The target is an SCP2 domain-containing protein from a Candidatus Bathyarchaeota archaeon.

Target sequence: MVHIPLIFKLFEDIKSELENRLSLTPNVGGKTTIEFETPYGNIRFSINGGEVNLNVEEEPSVKIFFDSNSFTRMIFGVETIEDLVFENMVRIHTTQYIGRVISMVKALFPRRTWFMSPIDHW

Starting minibinder sequence: SPAQRRELRRLARRVRREIRSPEARRIVRSVLRFAREAIREGDEEDAGLALDLAAGLIRFYVRRAQ

Computed backbone of the complex, before any changes:
Amino acid sequence: MVHIPLIFKLFEDIKSELENRLSLTPNVGGKTTIEFETPYGNIRFSINGGEVNLNVEEEPSVKIFFDSNSFTRMIFGVETIEDLVFENMVRIHTTQYIGRVISMVKALFPRRTWFMSPIDHW
Amino acid sequence: SPAQRRELRRLARRVRREIRSPEARRIVRSVLRFAREAIREGDEEDAGLALDLAAGLIRFYVRRAQ
């Protein structure tokens, strides 16, 4: 029986939002395959022309290692990947320019200030 | 398990009462939906992971909202 991990189901549910966030930022050229390794499972996905494709078989050029704390902080926009790298809360293994990796992941998971918007308070 | 079902209800109530952002609610409710499905299928390991993730997300949201 094929097991569908929690991390895949989560990313499947947020895929459209991730693609919307990519559409609001300047595109970085080319296809990039990224793997997040988390306590909730591993997820490999690609970014290509504003599309997010999940569970790809291509070897990742970017791997990012999270613990529970760093993953939840990033997903909820408490801290960006840039903040997490500065605080040594994540590890990034990549063959690409690190600035490009940070820019891409920040586009997917930007900082959000939930309590600072009057609309969010209401 | 009965304990996990009780925790699911508790977290669902916390989301309704404590998370005011519709976007944040949607994300946490997505995780809670996965927990509910895992409980229905008797997958206690996946249910536990999903409940832990949901609890963590709620905790970070509430801490920042204060």

All structures and binding effects here are model predictions, and experiments might show something different.

## Design 1: F60L

The mutation F60L, in the binder's third helix, gives much higher predicted affinity. Phenylalanine rests against the target's Thr72 and Arg73; leucine keeps both and adds Val78. A smaller, branched side chain probably fits this patch better than a flat ring. This becomes the current lead.

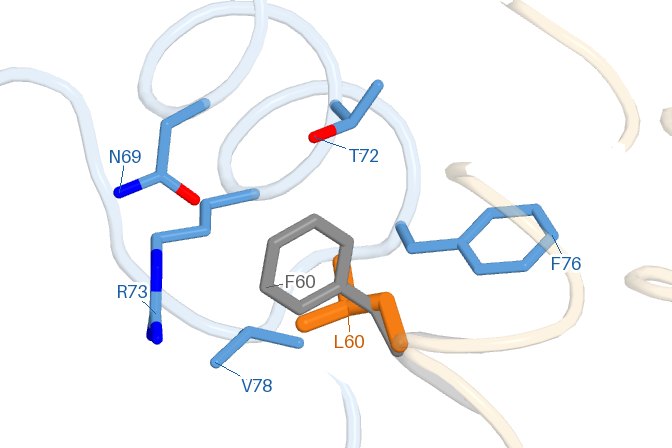
F60L, with the old side chain in gray, the new one in orange, and target residues including Thr72, Arg73 and Val78 in blue. Throughout, dashed lines are the polar contacts of just the one model drawn; the discussion ignores those that don't recur across predictions.

## Design 2: L57V

With L57V in helix 3, predicted affinity is much lower. Leucine spans the target's Thr72 and Phe76, whereas valine here reaches only Phe76. The binder's Val28 also leaves Phe76, and its Glu23 loses a salt bridge to target Arg21. In this setting, the shorter side chain seems to loosen the fit.

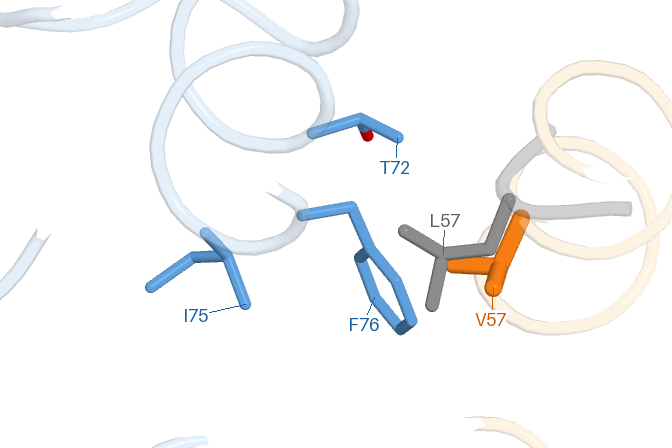
L57V beside target Thr72, Ile75 and Phe76.

## Design 3: I27L, S30R, L60Y

Combining I27L and S30R in helix 2 with L60Y lowers predicted affinity sharply. Binder Leu27 still meets target Phe76, and Arg30 trades serine's hydrogen bond to target Asp13 for salt bridges with Asp13 and Glu17. Binder Tyr60 gains a hydrogen bond to target Asn69 but gives up Val78. The new polar contacts apparently do not compensate, though no single mutation can be blamed.

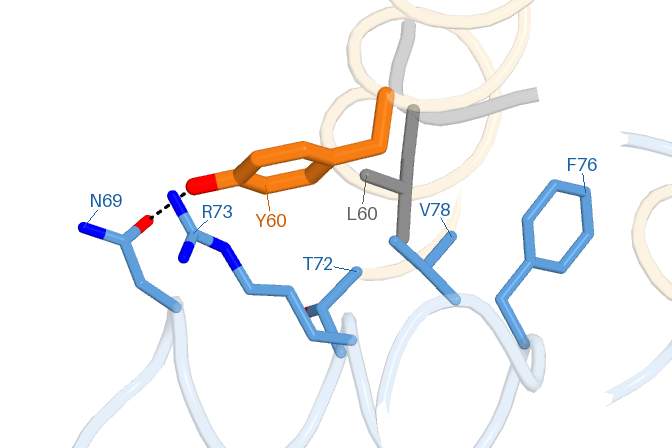
L60Y among target Asn69, Thr72, Arg73 and Val78.

## Design 4: I27A, L49N, Y61L

This design joins I27A to the helix 3 mutations L49N and Y61L, and predicted affinity is far lower. In the current lead, Ile27 and Tyr61 touch target Phe76, Tyr61 hydrogen-bonds to the backbone of target Trp114, and Leu49 grazes the target's Leu6, Pro39 and Tyr40. The variant cannot be placed reliably, so lost hydrophobic surface is only a plausible explanation.

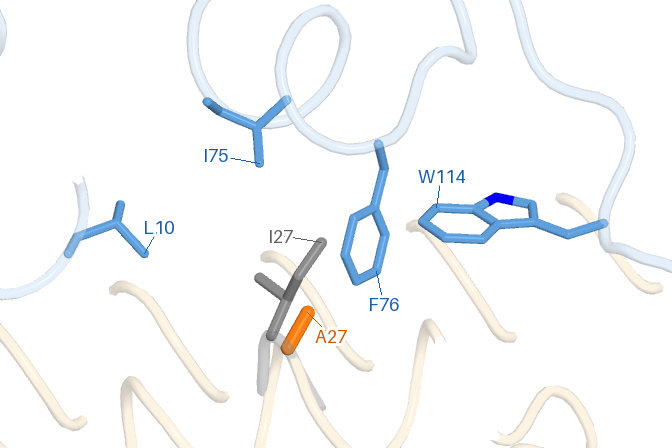
I27A laid onto the earlier design's pose, near target Leu10, Phe76 and Trp114.

## Design 5: F34P

Predicted affinity drops steeply with F34P in helix 2. Proline keeps phenylalanine's contacts with target Leu6 and Lys9 but loses Leu10, and binder Ser30 no longer hydrogen-bonds to target Asp13. Proline lacks the backbone NH needed within a helix, so it may distort this stretch as well as covering less surface.

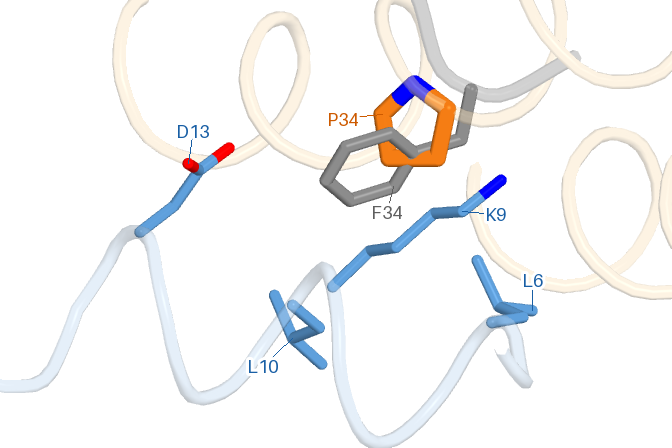
F34P beside target Leu6, Lys9, Leu10 and Asp13.

## Design 6: R59N

R59N, in helix 3, raises predicted affinity. Neither arginine nor asparagine touches the target consistently, so the contacts do not explain the gain. The current lead now carries F60L and R59N.

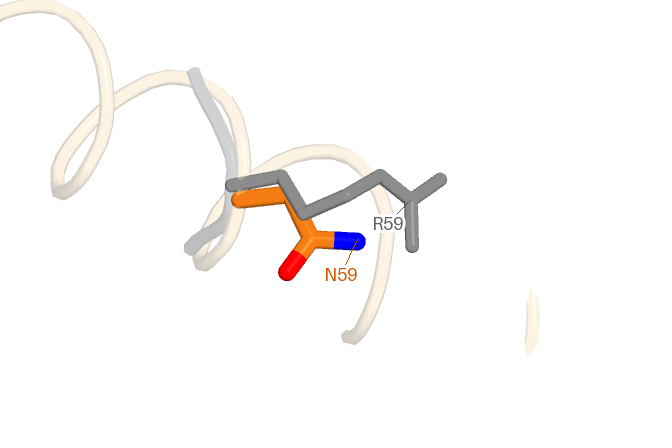
R59N, with no target residue close enough to draw.

## Design 7: I27L

On its own, I27L yields lower predicted affinity. The current lead's isoleucine lies against target Phe76 and Trp114, while leucine retains only Phe76. Other contacts rearrange too, with binder Leu53 leaving target Leu6. Since the two side chains are the same size, the position of the branch probably matters.

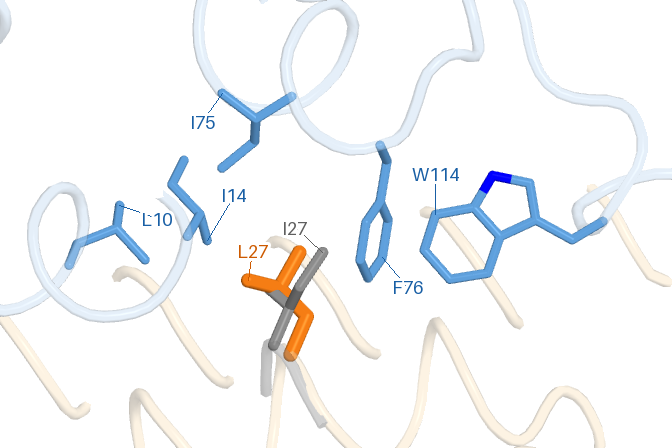
I27L with target Leu10, Ile14, Phe76 and Trp114.

## Design 8: A24T, I27L, R64Q

Predicted affinity is lower when A24T in helix 2 and R64Q in helix 3 accompany I27L. Binder Thr24 keeps target Phe76 but loses Trp114, and Leu27 merely brushes target Leu10. Binder Gln64 removes a like-charge encounter with target Arg73 and stays on Val78, but loses Phe115. I27L is already unfavorable alone, so the other mutations' effects are unclear.

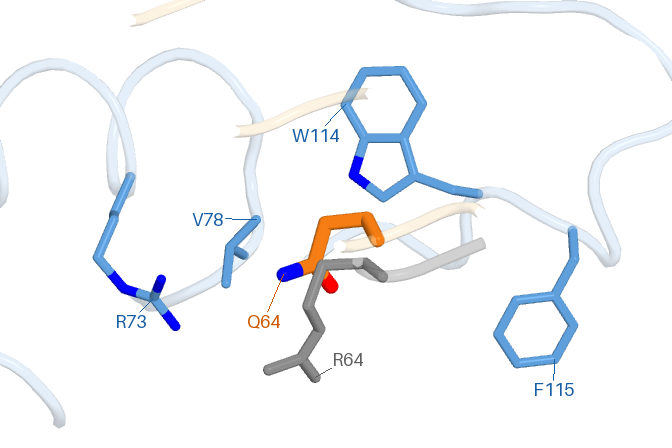
R64Q near target Arg73, Val78 and Phe115.

## Design 9: L57Y

L57Y results in far lower predicted affinity. Leucine sits against target Thr72 and Phe76, but with tyrosine no dependable binding arrangement emerges. The large, polar-tipped ring may be too bulky for that space.

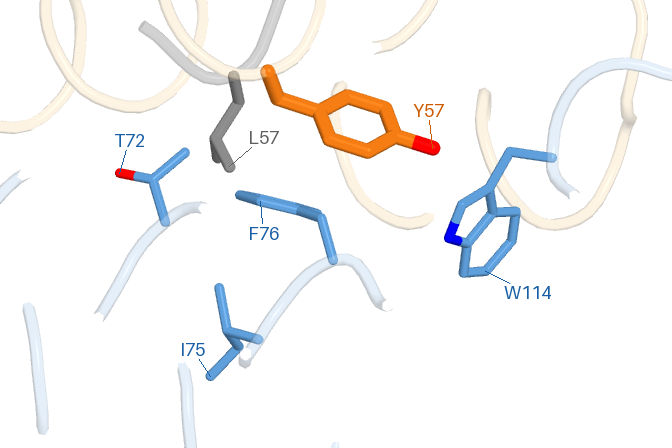
L57Y beside target Thr72, Ile75, Phe76 and Trp114.

## Design 10: L60F

L60F restores the starting residue, and predicted affinity falls a long way. The current lead's Leu60 contacts target Thr72, Arg73, Phe76 and Val78, whereas the variant's placement is uncertain. The result agrees with Design 1 in suggesting that leucine's shape suits this patch.

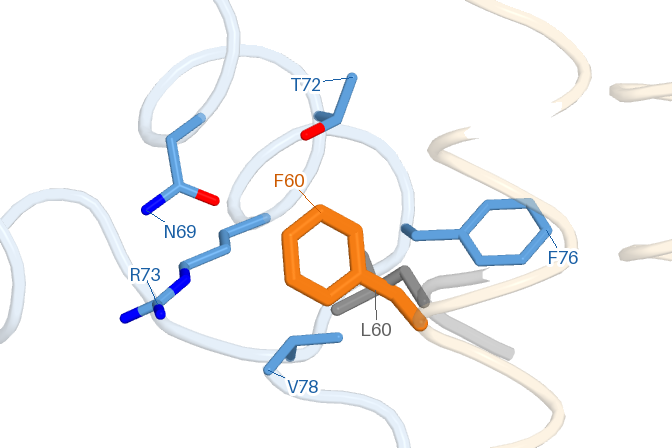
L60F among target Thr72, Arg73, Phe76 and Val78.

## Design 11: A24V, I27L, S30A

Together, the helix 2 mutations A24V, I27L and S30A give much lower predicted affinity. The current lead's Ala24 and Ile27 both meet target Phe76 and Trp114, and its Ser30 hydrogen-bonds to target Asp13. Alanine's side chain cannot form that bond, which may contribute, but there is no trustworthy pose to check.

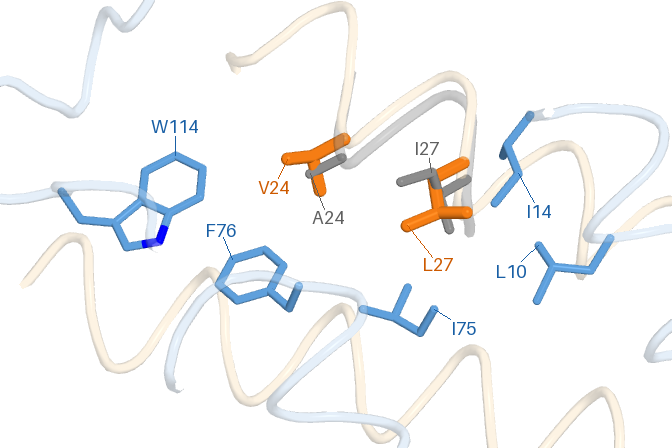
I27L and A24V near target Ile14, Phe76 and Trp114.

## Design 12: L53G

After L53G in helix 3, predicted affinity is far lower. Leucine's contacts with target Leu6 and Tyr40 disappear, and the binder adopts a different pose in which glycine just skims target Phe76. This suggests that Leu53 helps anchor the binder; glycine may also weaken the helix.

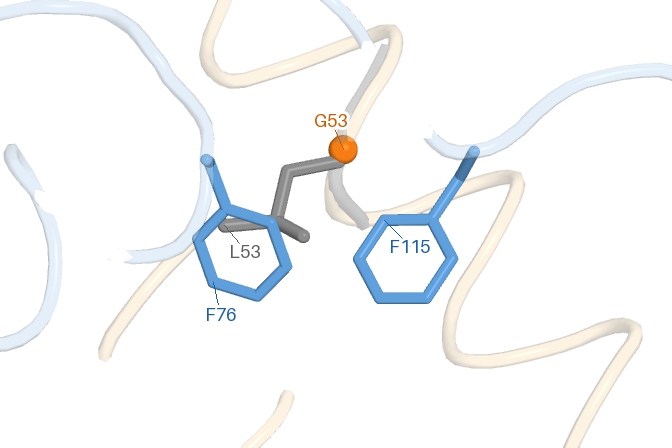
L53G, with the old binder laid onto the new pose, near target Phe76 and Phe115.

## Design 13: Y61V

Y61V leaves predicted affinity about the same. Tyrosine leans on target Trp114 and Phe115, while valine touches Phe76 instead. One hydrophobic contact seems able to substitute for another here. The current lead keeps Tyr61.

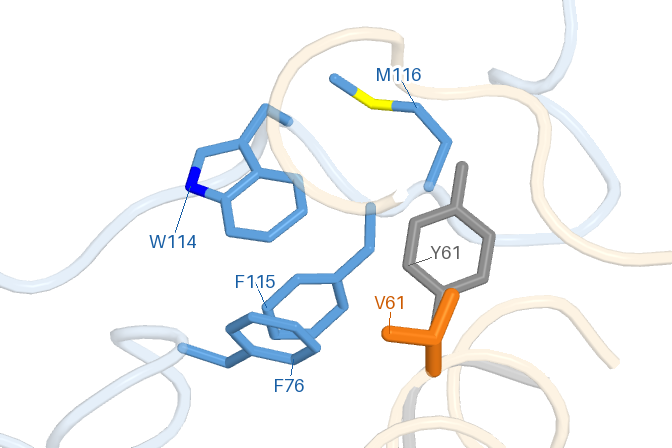
Y61V beside target Phe76, Trp114 and Phe115.

## Design 14: F34Y

Adding a hydroxyl through F34Y brings higher predicted affinity. The ring keeps its contacts with target Pro5, Leu6 and Lys9, and tyrosine also touches Ile4 and hydrogen-bonds to the backbone of Ile4 and Leu6. The likely benefit is polar bonding added without sacrificing ring packing. F34Y joins the current lead.

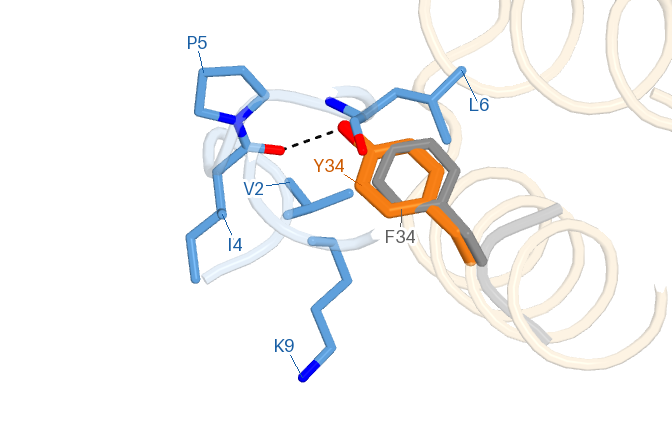
F34Y with target Ile4, Pro5, Leu6 and Lys9.

## Design 15: E23D, S30K, L53M

E23D and S30K in helix 2, combined with L53M, lower predicted affinity greatly. The binder's shorter Asp23 loses glutamate's salt bridges to target Arg21 and Arg112 and its contact with Trp114. Binder Lys30 swaps the hydrogen bond to target Asp13 for a salt bridge, while Met53 holds target Tyr40 but not Leu6. The pose shifts, and binder Tyr34 loses its bond to target Ile4, so the cost may be spread across the interface.

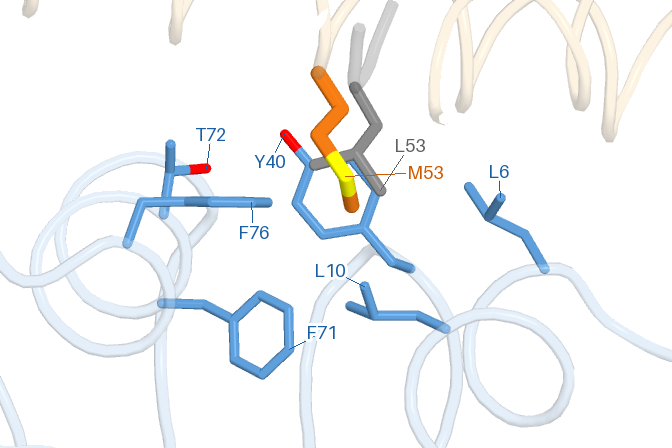
L53M near target Leu6, Tyr40 and Phe71.

## Design 16: L53F, L60F, Y61L

Predicted affinity is much lower with L53F, L60F and Y61L, all in helix 3. Binder Phe53 adds target Phe71, Phe60 keeps leucine's partners, and Leu61 exchanges target Phe115 for Trp122. Although binder Val28 leaves target Phe76, the contacts hardly explain so large a drop. L60F is a reasonable suspect, given its effect alone.

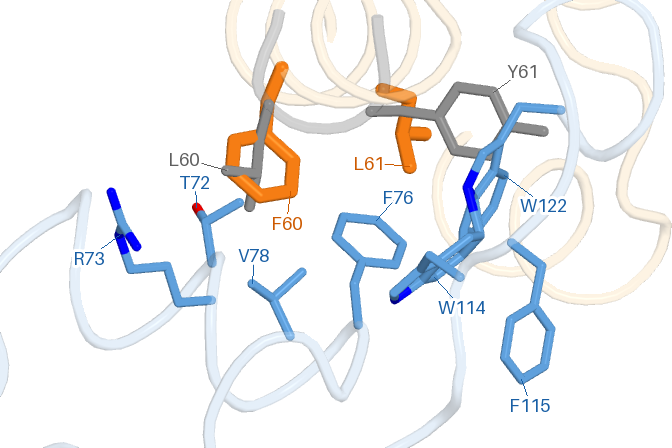
L60F and Y61L among target Thr72, Phe76, Val78, Phe115 and Trp122.

## Design 17: A24P, D46E, L57V

With A24P in helix 2 and D46E and L57V in helix 3, predicted affinity is higher. Binder Pro24 keeps target Phe76 but loses Trp114, and Glu46 lightly touches target Leu6 where aspartate had no stable partner. Unlike in Design 2, binder Val57 reaches both target Thr72 and Phe76. Elsewhere, binder Ile27 gains target Ile14, while Glu23 on the binder loses its salt bridges.

Proline is generally tolerated near the start of a helix, and here it might adjust the fit enough to suit valine. No mutation can take the credit alone, and all three are carried forward.

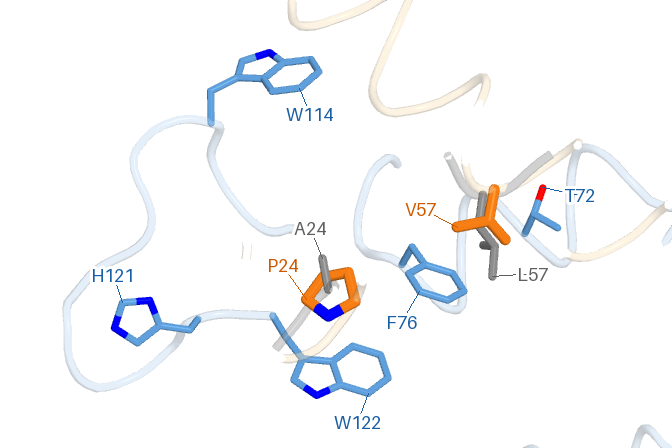
A24P and L57V near target Thr72, Phe76, Trp114 and Trp122.

## What the predictions favor

Design 17 is the best overall, with far higher predicted affinity than the start and a confidently modelled interface. It carries A24P, F34Y, D46E, L57V, R59N and F60L.

Final sequence: SPAQRRELRRLARRVRREIRSPEPRRIVRSVLRYAREAIREGDEEEAGLALDLAAGVINLYVRRAQ

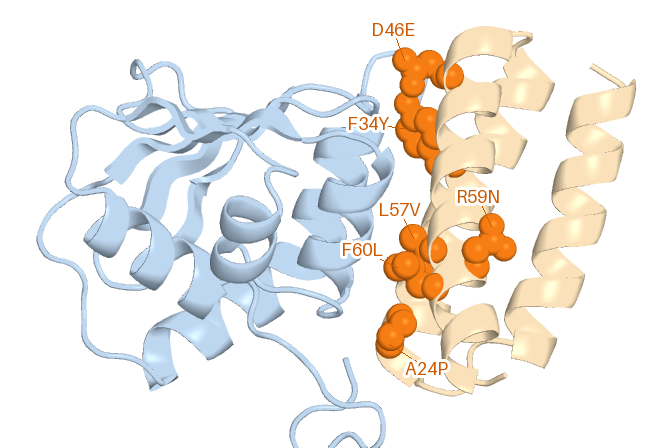
The final complex, with the target in pale blue, the binder in pale orange, and side chains that differ from the start as orange spheres.

The predictions favor compact hydrophobic side chains over the target's Thr72, Phe76 and Val78, supplied by the binder's Pro24, Ile27, Val57 and Leu60. Isoleucine is preferred to leucine at 27, and leucine to phenylalanine at 60. Valine at 57 is favored only in combination with A24P and D46E, while position 61 accepts either tyrosine or valine.

Near the target's N-terminus, they favor binder Tyr34, which combines ring packing with hydrogen bonds to the target backbone, and binder Leu53 against target Leu6 and Tyr40. Binder Ser30 keeps its hydrogen bond to target Asp13, though it is never mutated alone.

The modelled results argue against aromatic rings at 57 and 60, proline at 34 and glycine at 53. Designs that add salt bridges at 30 fare poorly, and the best design does without those at 23, so this target appears to reward close hydrophobic fit and well-placed hydrogen bonds more than extra charge pairs.